Interviewer: The surface this binder covers is a patchwork: exposed aromatic rings on a helix, acidic and basic side chains around them, and loops along the edges. It belongs to a Peptidase M15 from Selenomonadaceae, possibly just one domain of it. The binder is a 63-residue miniprotein. Here are the two chains, numbered from the first residue shown.

Target sequence: MGSRYFSDYELECHGDGCCNGGVDKINPILLQKLDQLREMVGGALELSCAYRCPVHNEEVGGVPNSQHVLGNGADVQTPNYRWCSTPEELAWYCEKVGFDAIGIYDWGCHVDVRDNGESPNYYRW

Starting binder sequence: QSKSFKSDEAFFDFKLKKVEDAKKDGNTEEAKEYFENLLNLLKIFATEDLYKKYYKKALKIIQ

Backbone model:
């Protein structure tokens, strides 16, 4: 049911234990696409965030109904591989996987399946 | 603001530059690694025309 490559620890809420970790609330399409991303890059990827419960989301200044709260989103850190070492390169791989949303930041990429994988690459920032 | 590559061709240009810079710097093993990465990406993602274009360009650099 979970991810082949990403542990429950990486996926769960990192708040004050205000929830049961929340991995059961994560959209399985997100997990499938994260695994596809990991396979396509060809090396381990690290998440800084995946599921956030509403309490933790508020604590970190997240918007109400953040895609992380909905179980649709993950923040992927840019790896340090010769073949993938910039957020733009990571985003290119994310595009090939086909997340509905991809946001590029200095630290990596936010990805989400806000349309359940039905709108690949439609939402970009 | 989006920083994404505008096309697969732009991405392949970026990768080709990695091969070129490594070769120019005398880093032969690094150049081979970038060349192999680019070749694998071309095999999976490139149209036939882009594959031929970039494979030819990359071979010229690595020789």
């Amino acid at each position: 049911m979970g991810s082949r490559y990403f542990s429950d620890y990486e996926l769960e809420c990192h708040g004050d234990g205000c929830c049961n970790g929340g991995v059961d609330k994560i959209n399985p399409i997100l997990l499938q696409k994260l695994d596809q991303l990991r396979e396509m890059v060809g090396g381990a990827l690290e998440l800084s965030c995946a599921y956030r419960c509403p309490v933790h989301n508020e604590e970190v200044g997240g918007v109400p109904n953040s895609q992380h709260v909905l179980g649709n989103g993950a923040d992927v850190q840019t790896p340090n591989y010769r073949w993938c070492s910039t957020p733009e390169e990571l985003a290119w791989y994310c595009e090939k996987v086909g997340f509905d949303a991809i946001g590029i930041y200095d630290w990596g990429c936010h990805v989400d399946v806000r349309d359940n994988g039905e709108s690949p690459n439609y939402y970009r920032w | 603001q989006s920083k994404s590559f505008k096309s697969d061709e732009a991405f392949f240009d970026f990768k080709l530059k990695k091969v070129e810079d490594a070769k120019k710097d005398g880093n032969t093993e690094e150049a081979k690694e970038y060349f192999e990465n680019l070749l694998n990406l071309l095999k999976i993602f490139a149209t036939e025309d882009l594959y031929k274009k970039y494979y030819k360009k990359a071979l010229k650099i690595i020789q």

What does each side bring to the contact?

Designer: The target offers W92 and Y93 with M40 nearby, acidic E88, E89, E95 and D106, and basic R82, K96 and R124. The binder answers with an N-terminal loop and its first two helices. Everything said here about structure or binding is computed, not measured, so whether any of these designs really binds is unknown. Each variant is compared with the working design, which changes only when a variant is predicted to beat it.

Interviewer: Start in the loop, with F5P. What is at stake?

Designer: The binder's F5 packs against the target's E88 and E89. With proline there, the variant is predicted to bind worse, and the working design stays as it is. The model no longer places the binder with confidence, so there are no new contacts to read. A likely reason is that proline loses the broad aromatic ring.

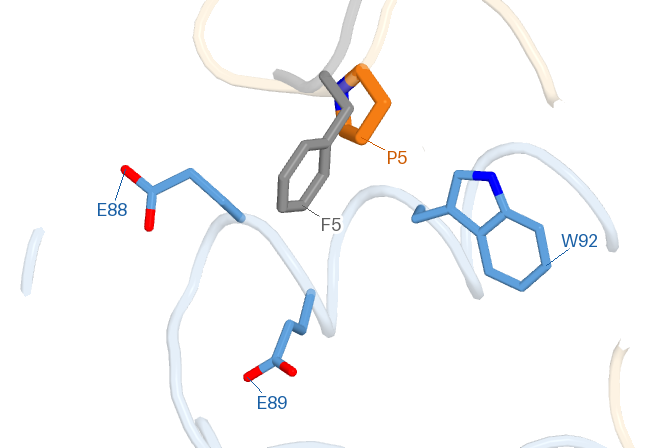
The F5P mutation, with the old side chain in gray, the new one in orange and the target's E88, E89 and W92 in blue. In every panel, a dashed line is a polar contact in that particular model; some don't hold up in repeat predictions, and the text doesn't count them.

Interviewer: And F5Y, which keeps a ring?

Designer: The starting contacts are the same, F5 against the target's E88 and E89. Predicted affinity falls here too, and the mutation is not kept. Again the binder's placement becomes uncertain. Tyrosine differs only by a hydroxyl, so the added polar group is probably unwelcome at this spot.

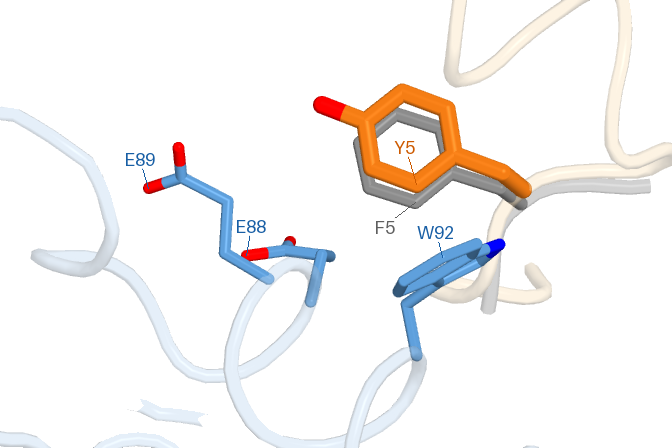
The F5Y mutation beside the target's E88, E89 and W92.

Interviewer: Move to the second helix. E30D keeps the charge but shortens the side chain. What does that do?

Designer: E30 packs on the target's R82 and forms a salt bridge with it. The variant ranks level with the working design, which therefore stays unchanged. D30 keeps the salt bridge but loses the packing. Retaining the negative charge opposite R82 may be enough to hold things even.

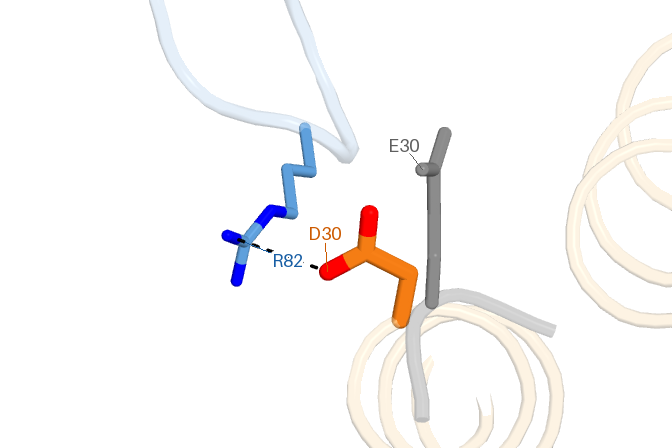
The E30D mutation at the target's R82.

Interviewer: On the first helix, F11V trades an aromatic ring for a small hydrophobic side chain. How does it compare?

Designer: F11 packs on the target's E89 and W92. Predicted affinity is about the same with valine, so F11 remains. V11 still reaches W92 but not E89, while the binder's K3 loses its packing on I104 and S4 its hydrogen bond to R124. Staying hydrophobic against W92 plausibly offsets the lost contacts.

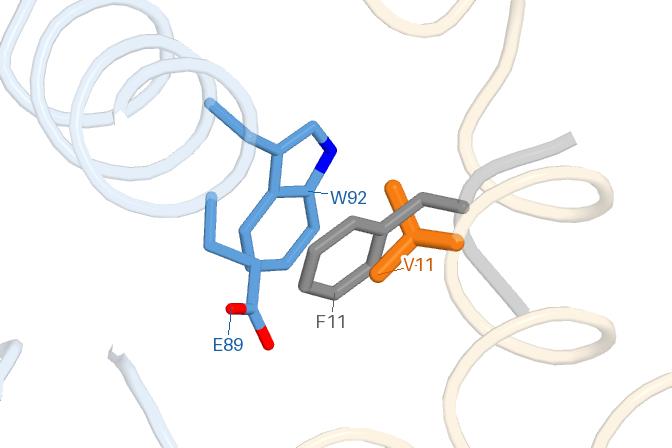
The F11V mutation, with the target's E89 and W92.

Interviewer: L41Y goes the other way, putting a ring where there was none. Does the second helix accept it?

Designer: L41 packs on the target's W92 and Y93. The modelled interaction gets weaker with tyrosine, and leucine stays. No trustworthy arrangement of the two chains comes out of the model. Tyrosine is bulkier and more polar than leucine, and probably fits this spot poorly.

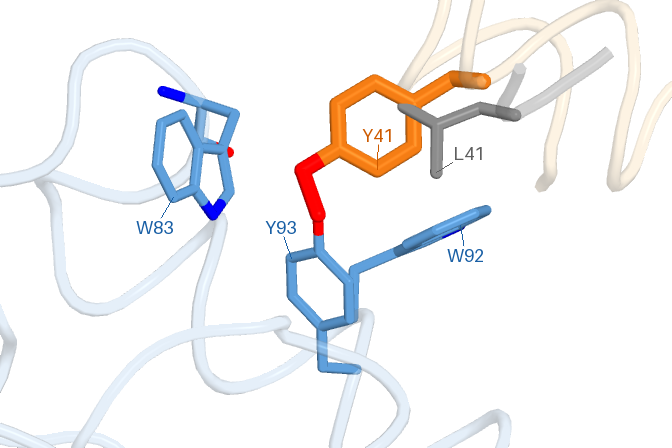
The L41Y mutation near the target's W83, W92 and Y93.

Interviewer: Back to position 11, this time with F11Y. What changes?

Designer: The phenylalanine being replaced sits on the target's E89 and W92. This variant ranks lower than the working design, so F11 is retained. The model is unsure where the binder goes, which leaves no contacts to compare. Since valine holds level here, the tyrosine's polar hydroxyl is a likelier culprit than any change in the ring.

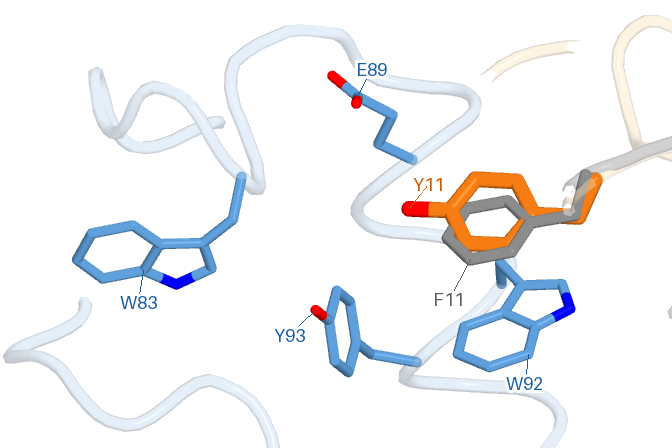
The F11Y mutation, with the target's W83, E89, W92 and Y93.

Interviewer: F45E puts a negative charge near the target's K96. What is the prediction?

Designer: F45, on the second helix, packs on the target's M40, W92 and K96. Swapping it for glutamate is predicted to give worse binding, and the mutation is dropped. The model gives no dependable placement, so a salt bridge to K96 can't be claimed. The likely cost is a charged group where M40 and W92 had a hydrophobic partner.

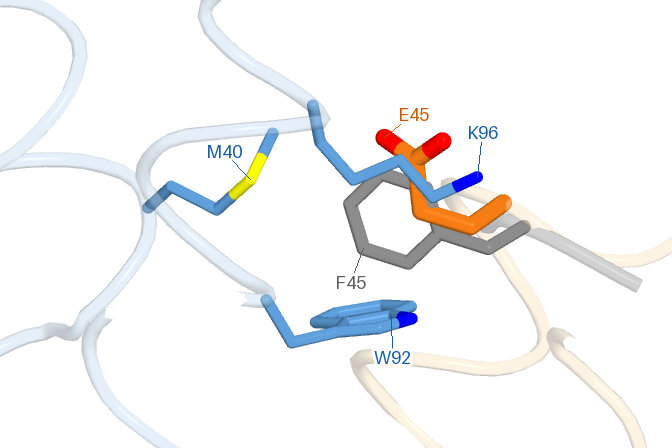
The F45E mutation by the target's M40, W92 and K96.

Interviewer: What about S4I, a hydrophobic side chain in the loop?

Designer: S4 hydrogen-bonds to the target's R124. With isoleucine, predicted affinity is lower, and serine stays in the working design. The binder's position is no longer confidently modelled. Isoleucine's side chain can't form hydrogen bonds and has little to offer a charged arginine, which may be the problem.

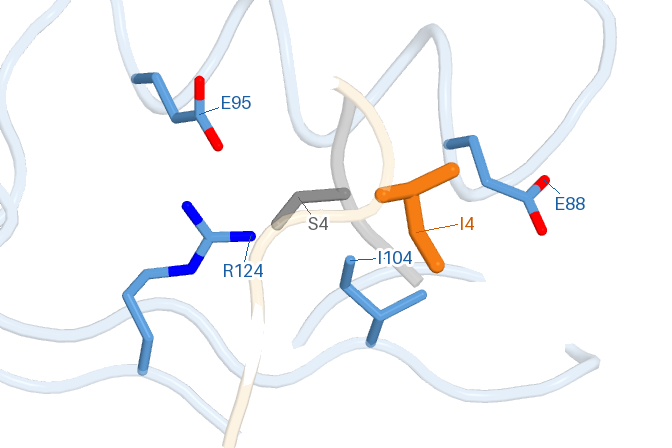
The S4I mutation among the target's E88, E95, I104 and R124.

Interviewer: F5L keeps position 5 hydrophobic but removes the ring. Is that enough?

Designer: F5 rests against the target's E88 and E89. The leucine variant is predicted to bind worse than the working design, which keeps its phenylalanine. Here too the model can't settle on a placement. Hydrophobicity alone seems insufficient, and the flat aromatic ring probably matters as well.

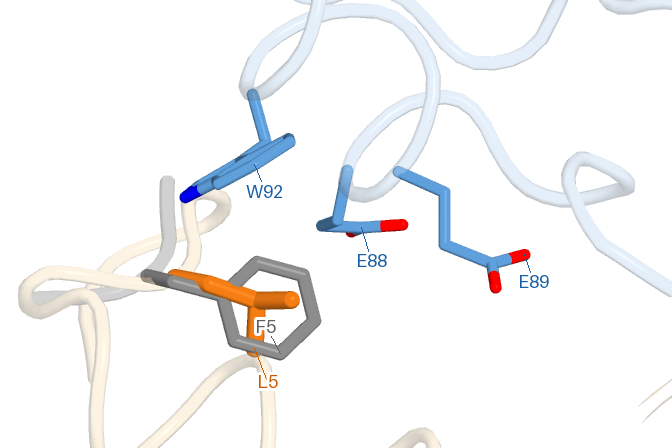
The F5L mutation, showing the target's E88, E89 and W92.

Interviewer: E33L replaces a charge facing R82 with a hydrophobic side chain. Where does it land?

Designer: E33 forms a salt bridge with the target's R82. The modelled interaction is about as strong as before, so the working design doesn't change. L33 packs on R82 instead, the binder's K18 gains a salt bridge with E89, and L41 loses its contact with W92. Packing along arginine's hydrocarbon portion may make up for the lost charge pairing.

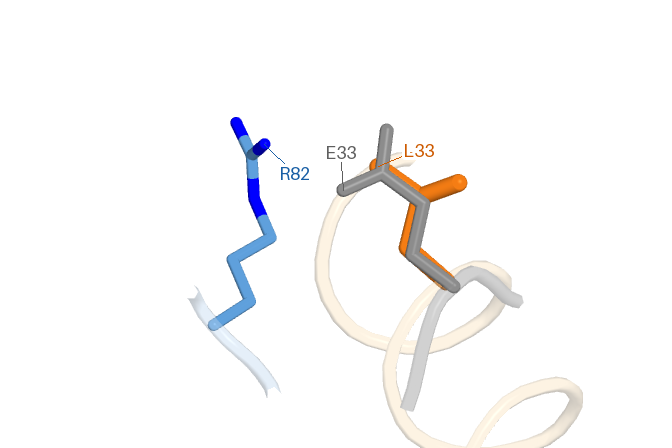
The E33L mutation against the target's R82.

Interviewer: D8K reverses a charge on the first helix. What follows?

Designer: D8 hydrogen-bonds to the target's W92 and forms a salt bridge with K96. Reversing the charge lowers predicted affinity, and the aspartate stays. The model loses its confident placement of the binder. Two positive side chains would now be neighbors, so repulsion between K8 and the target's K96 is a reasonable explanation.

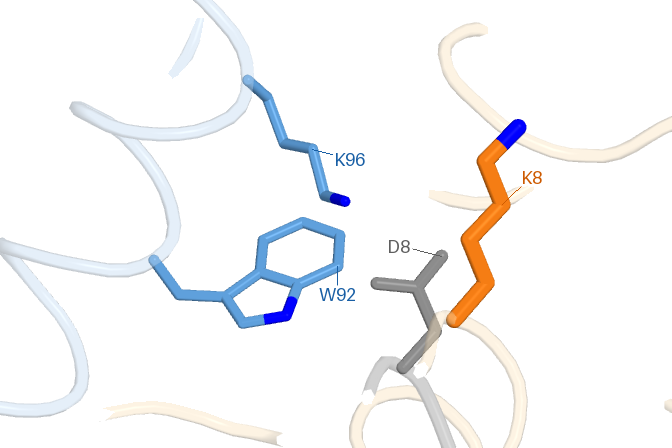
The D8K mutation facing the target's W92 and K96.

Interviewer: N37Y offers a much larger side chain near the target's loop. Does size help?

Designer: N37 packs on the target's W83. The variant comes out level with the working design in predicted affinity and is not adopted. Y37 packs on both R82 and W83, and the binder's K15 adds packing on E89. More contact without a predicted gain suggests that sheer size isn't what this position lacks.

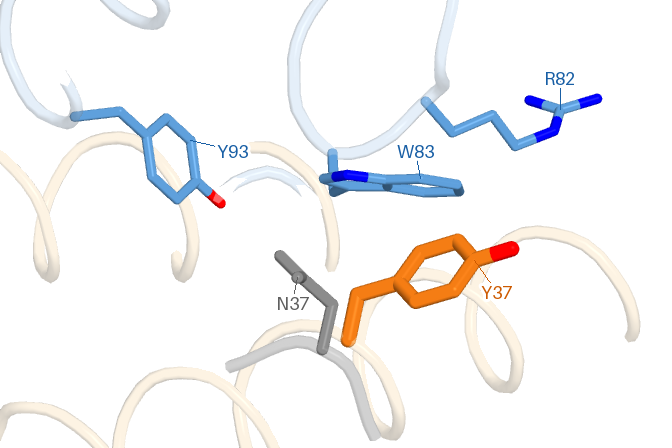
The N37Y mutation near the target's R82, W83 and Y93.

Interviewer: Near the start of the loop, S2R introduces a long, positively charged side chain. What is there for it to meet?

Designer: S2 makes only slight contact with the target's R124. With arginine, predicted affinity rises, and S2R enters the working design. R2 forms salt bridges with the target's E88 and D106 and packs on P87, E88, I104 and D106. The neighboring K3 gives up its contacts with E88, I104 and D106, while S4 gains a hydrogen bond to E95. A positive charge that reaches two acids probably explains much of the gain.

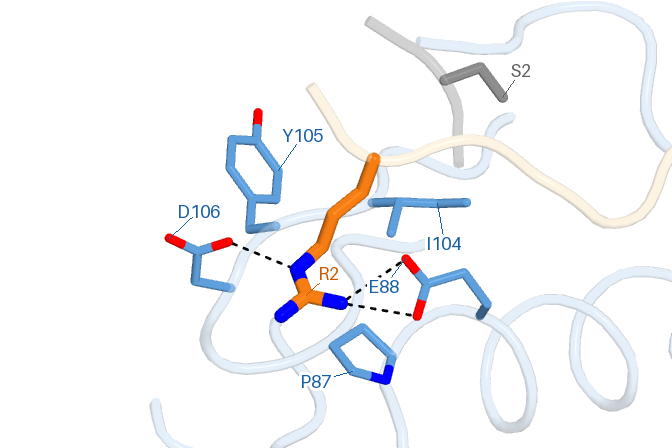
The S2R mutation, with the old binder laid onto the new pose and the target's P87, E88, I104, Y105 and D106 shown.

Interviewer: With R2 in place, L41M is a subtler hydrophobic swap. How does it fare?

Designer: L41 packs on the target's W92 and Y93. Methionine makes the modelled interaction weaker, and L41 is kept. The binder's placement is uncertain again. Both side chains are hydrophobic and similar in size, so the contacts don't explain the result; a sensitivity to side-chain shape is only a guess.

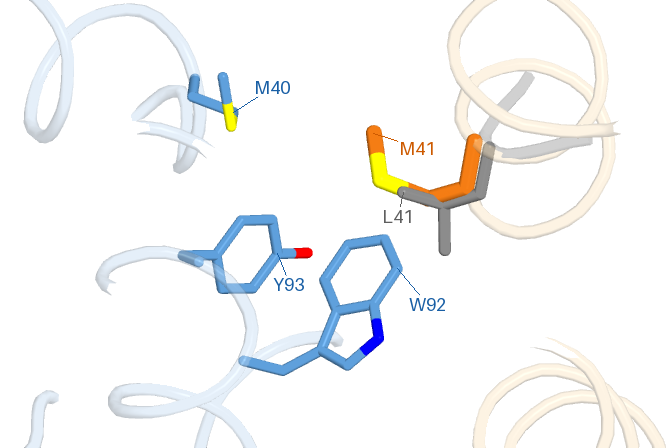
The L41M mutation by the target's M40, W92 and Y93.

Interviewer: N37S goes smaller where tyrosine went larger. What does the model say?

Designer: N37 packs on the target's W83. The serine variant ranks higher than the working design, and N37S joins S2R in it. S37 itself hardly meets R82 or W83. Elsewhere, the binder's K15 packs on E89, and F45 gains Y93 while losing K96. A smaller side chain may let its neighbors settle differently, but the contacts don't fully account for the improvement.

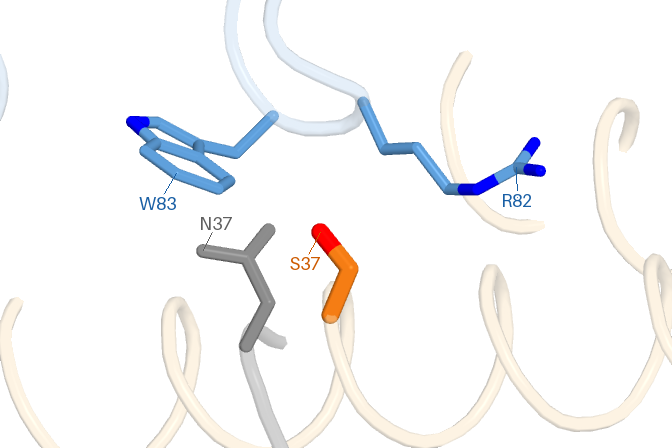
The N37S mutation at the target's R82 and W83.

Interviewer: D8Y removes the charge at position 8 and adds a ring that could meet W92. Is that a fair exchange?

Designer: D8 has its hydrogen bond to the target's W92 and its salt bridge with K96. The variant is predicted to bind far worse, so aspartate remains. Y8 does pack on W92 and K96, and the binder's S4 picks up A91, but F11 loses E89. Aromatic packing evidently doesn't replace the negative charge beside K96, at least in the model.

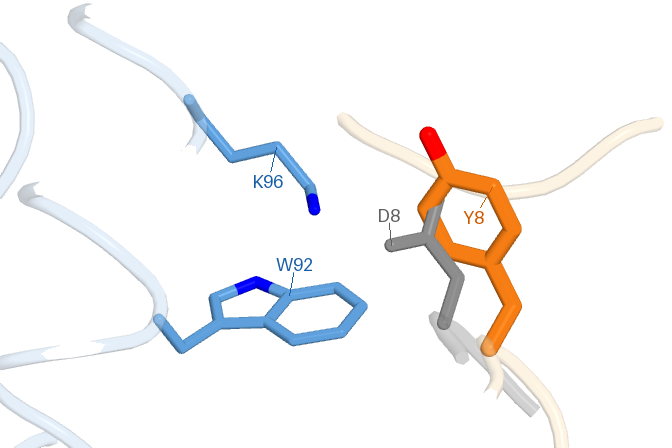
The D8Y mutation, with the target's W92 and K96.

Interviewer: F5Y comes up again, now alongside R2 and S37. Does the new setting change the answer?

Designer: F5 now packs on the target's W92 as well as on E88 and E89. Predicted affinity falls sharply, and phenylalanine stays. As before, the model finds no placement it can trust. The hydroxyl is still the only addition, so a polar group on this ring remains the simplest suspect.

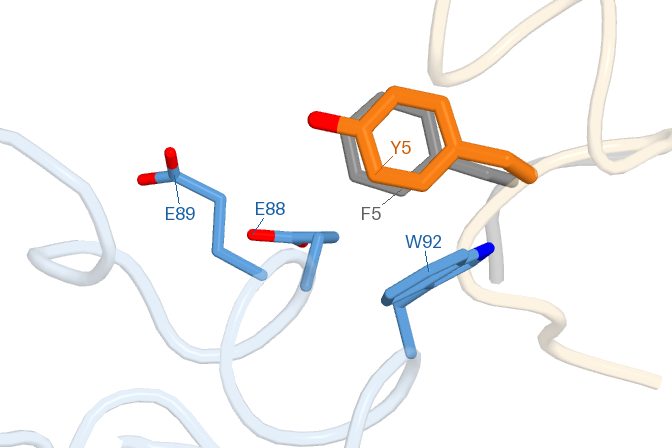
The F5Y mutation in the later design, beside the target's E88, E89 and W92.

Interviewer: K15Q gives up a positive charge on the first helix. What does that side chain do beforehand?

Designer: K15 forms a salt bridge with the target's E89, packs on it, and hydrogen-bonds to the backbone of R82 and W83. With glutamine, predicted affinity is far higher, and K15Q is carried forward. Q15 keeps a hydrogen bond to E89. Around it, the binder's K18 bonds to the backbone of R82, F11 gains Y93 and F14 gains T86. The neutral side chain may ease crowding of positive charge near R82, but the contacts alone don't explain so large a gain.

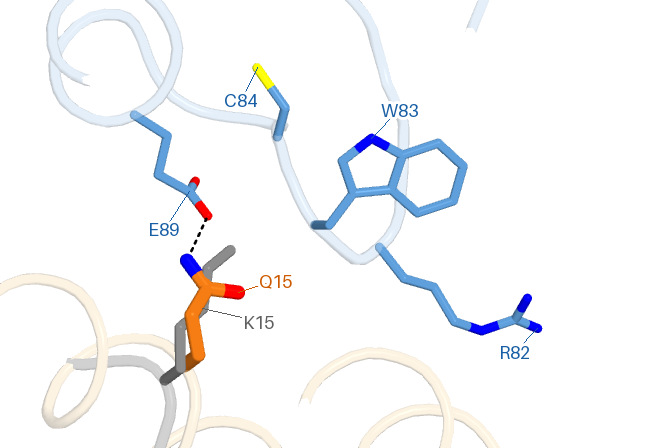
The K15Q mutation around the target's R82, W83, C84 and E89.

Interviewer: F45V keeps position 45 hydrophobic but makes it much smaller. What happens?

Designer: F45 now packs on the target's M40, W92 and Y93. The valine variant ranks far lower than the working design, which keeps F45. V45 reaches only W92. The binder's R2 loses P87 and Y105, S4 loses its bond to R124 but meets A91. Valine is probably too small to span the hydrophobic patch.

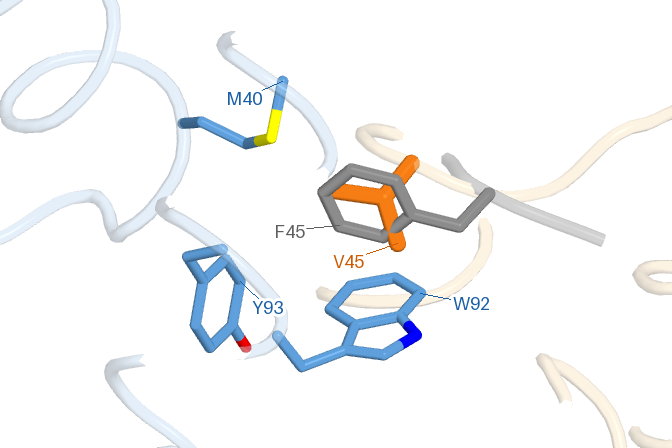
The F45V mutation by the target's M40, W92 and Y93.

Interviewer: So which design stands as the best?

Designer: The one carrying S2R, N37S and K15Q, predicted to bind far better than the starting design.

Final binder sequence: QRKSFKSDEAFFDFQLKKVEDAKKDGNTEEAKEYFESLLNLLKIFATEDLYKKYYKKALKIIQ

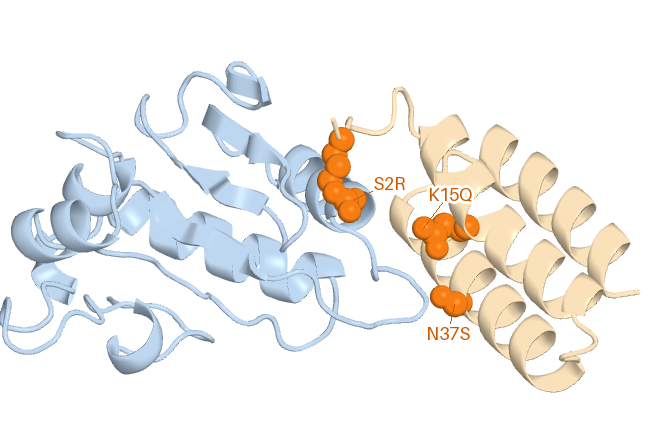
The whole final complex, with the target in pale blue, the binder in pale orange and the side chains that differ from the start as orange spheres.

Interviewer: What does this target want from a binder?

Designer: The predictions favor phenylalanine at positions 5 and 45. At 5, proline, leucine and tyrosine all do worse beside the target's E88 and E89. At 45, where M40 and W92 wait, both a charge and a small side chain fail. Position 11 is more forgiving: valine holds level, but tyrosine doesn't. Leucine is favored at 41, for reasons the contacts leave open.

Interviewer: And the charged and polar positions?

Designer: Position 8 wants a negative charge for the target's K96; lysine and tyrosine both lose out. Position 2 favors a long positive side chain for E88 and D106. Serine beats isoleucine at 4, though its bond to R124 may not be decisive, since F11V loses that bond and still holds level. At 15, neutral glutamine is strongly preferred to lysine, on a single comparison. At 37, small serine is favored, while tyrosine's extra contacts bring no gain.

Interviewer: Where is there freedom, and what should be avoided?

Designer: Opposite R82, positions 30 and 33 tolerate the changes tried, so neither original glutamate looks essential by itself. What the predictions warn against is adding polar groups to the rings at 5 and 11, shrinking or charging the one at 45, and placing a positive charge next to K96. They also caution against counting contacts: a side chain that touches more of the target isn't necessarily predicted to hold it better.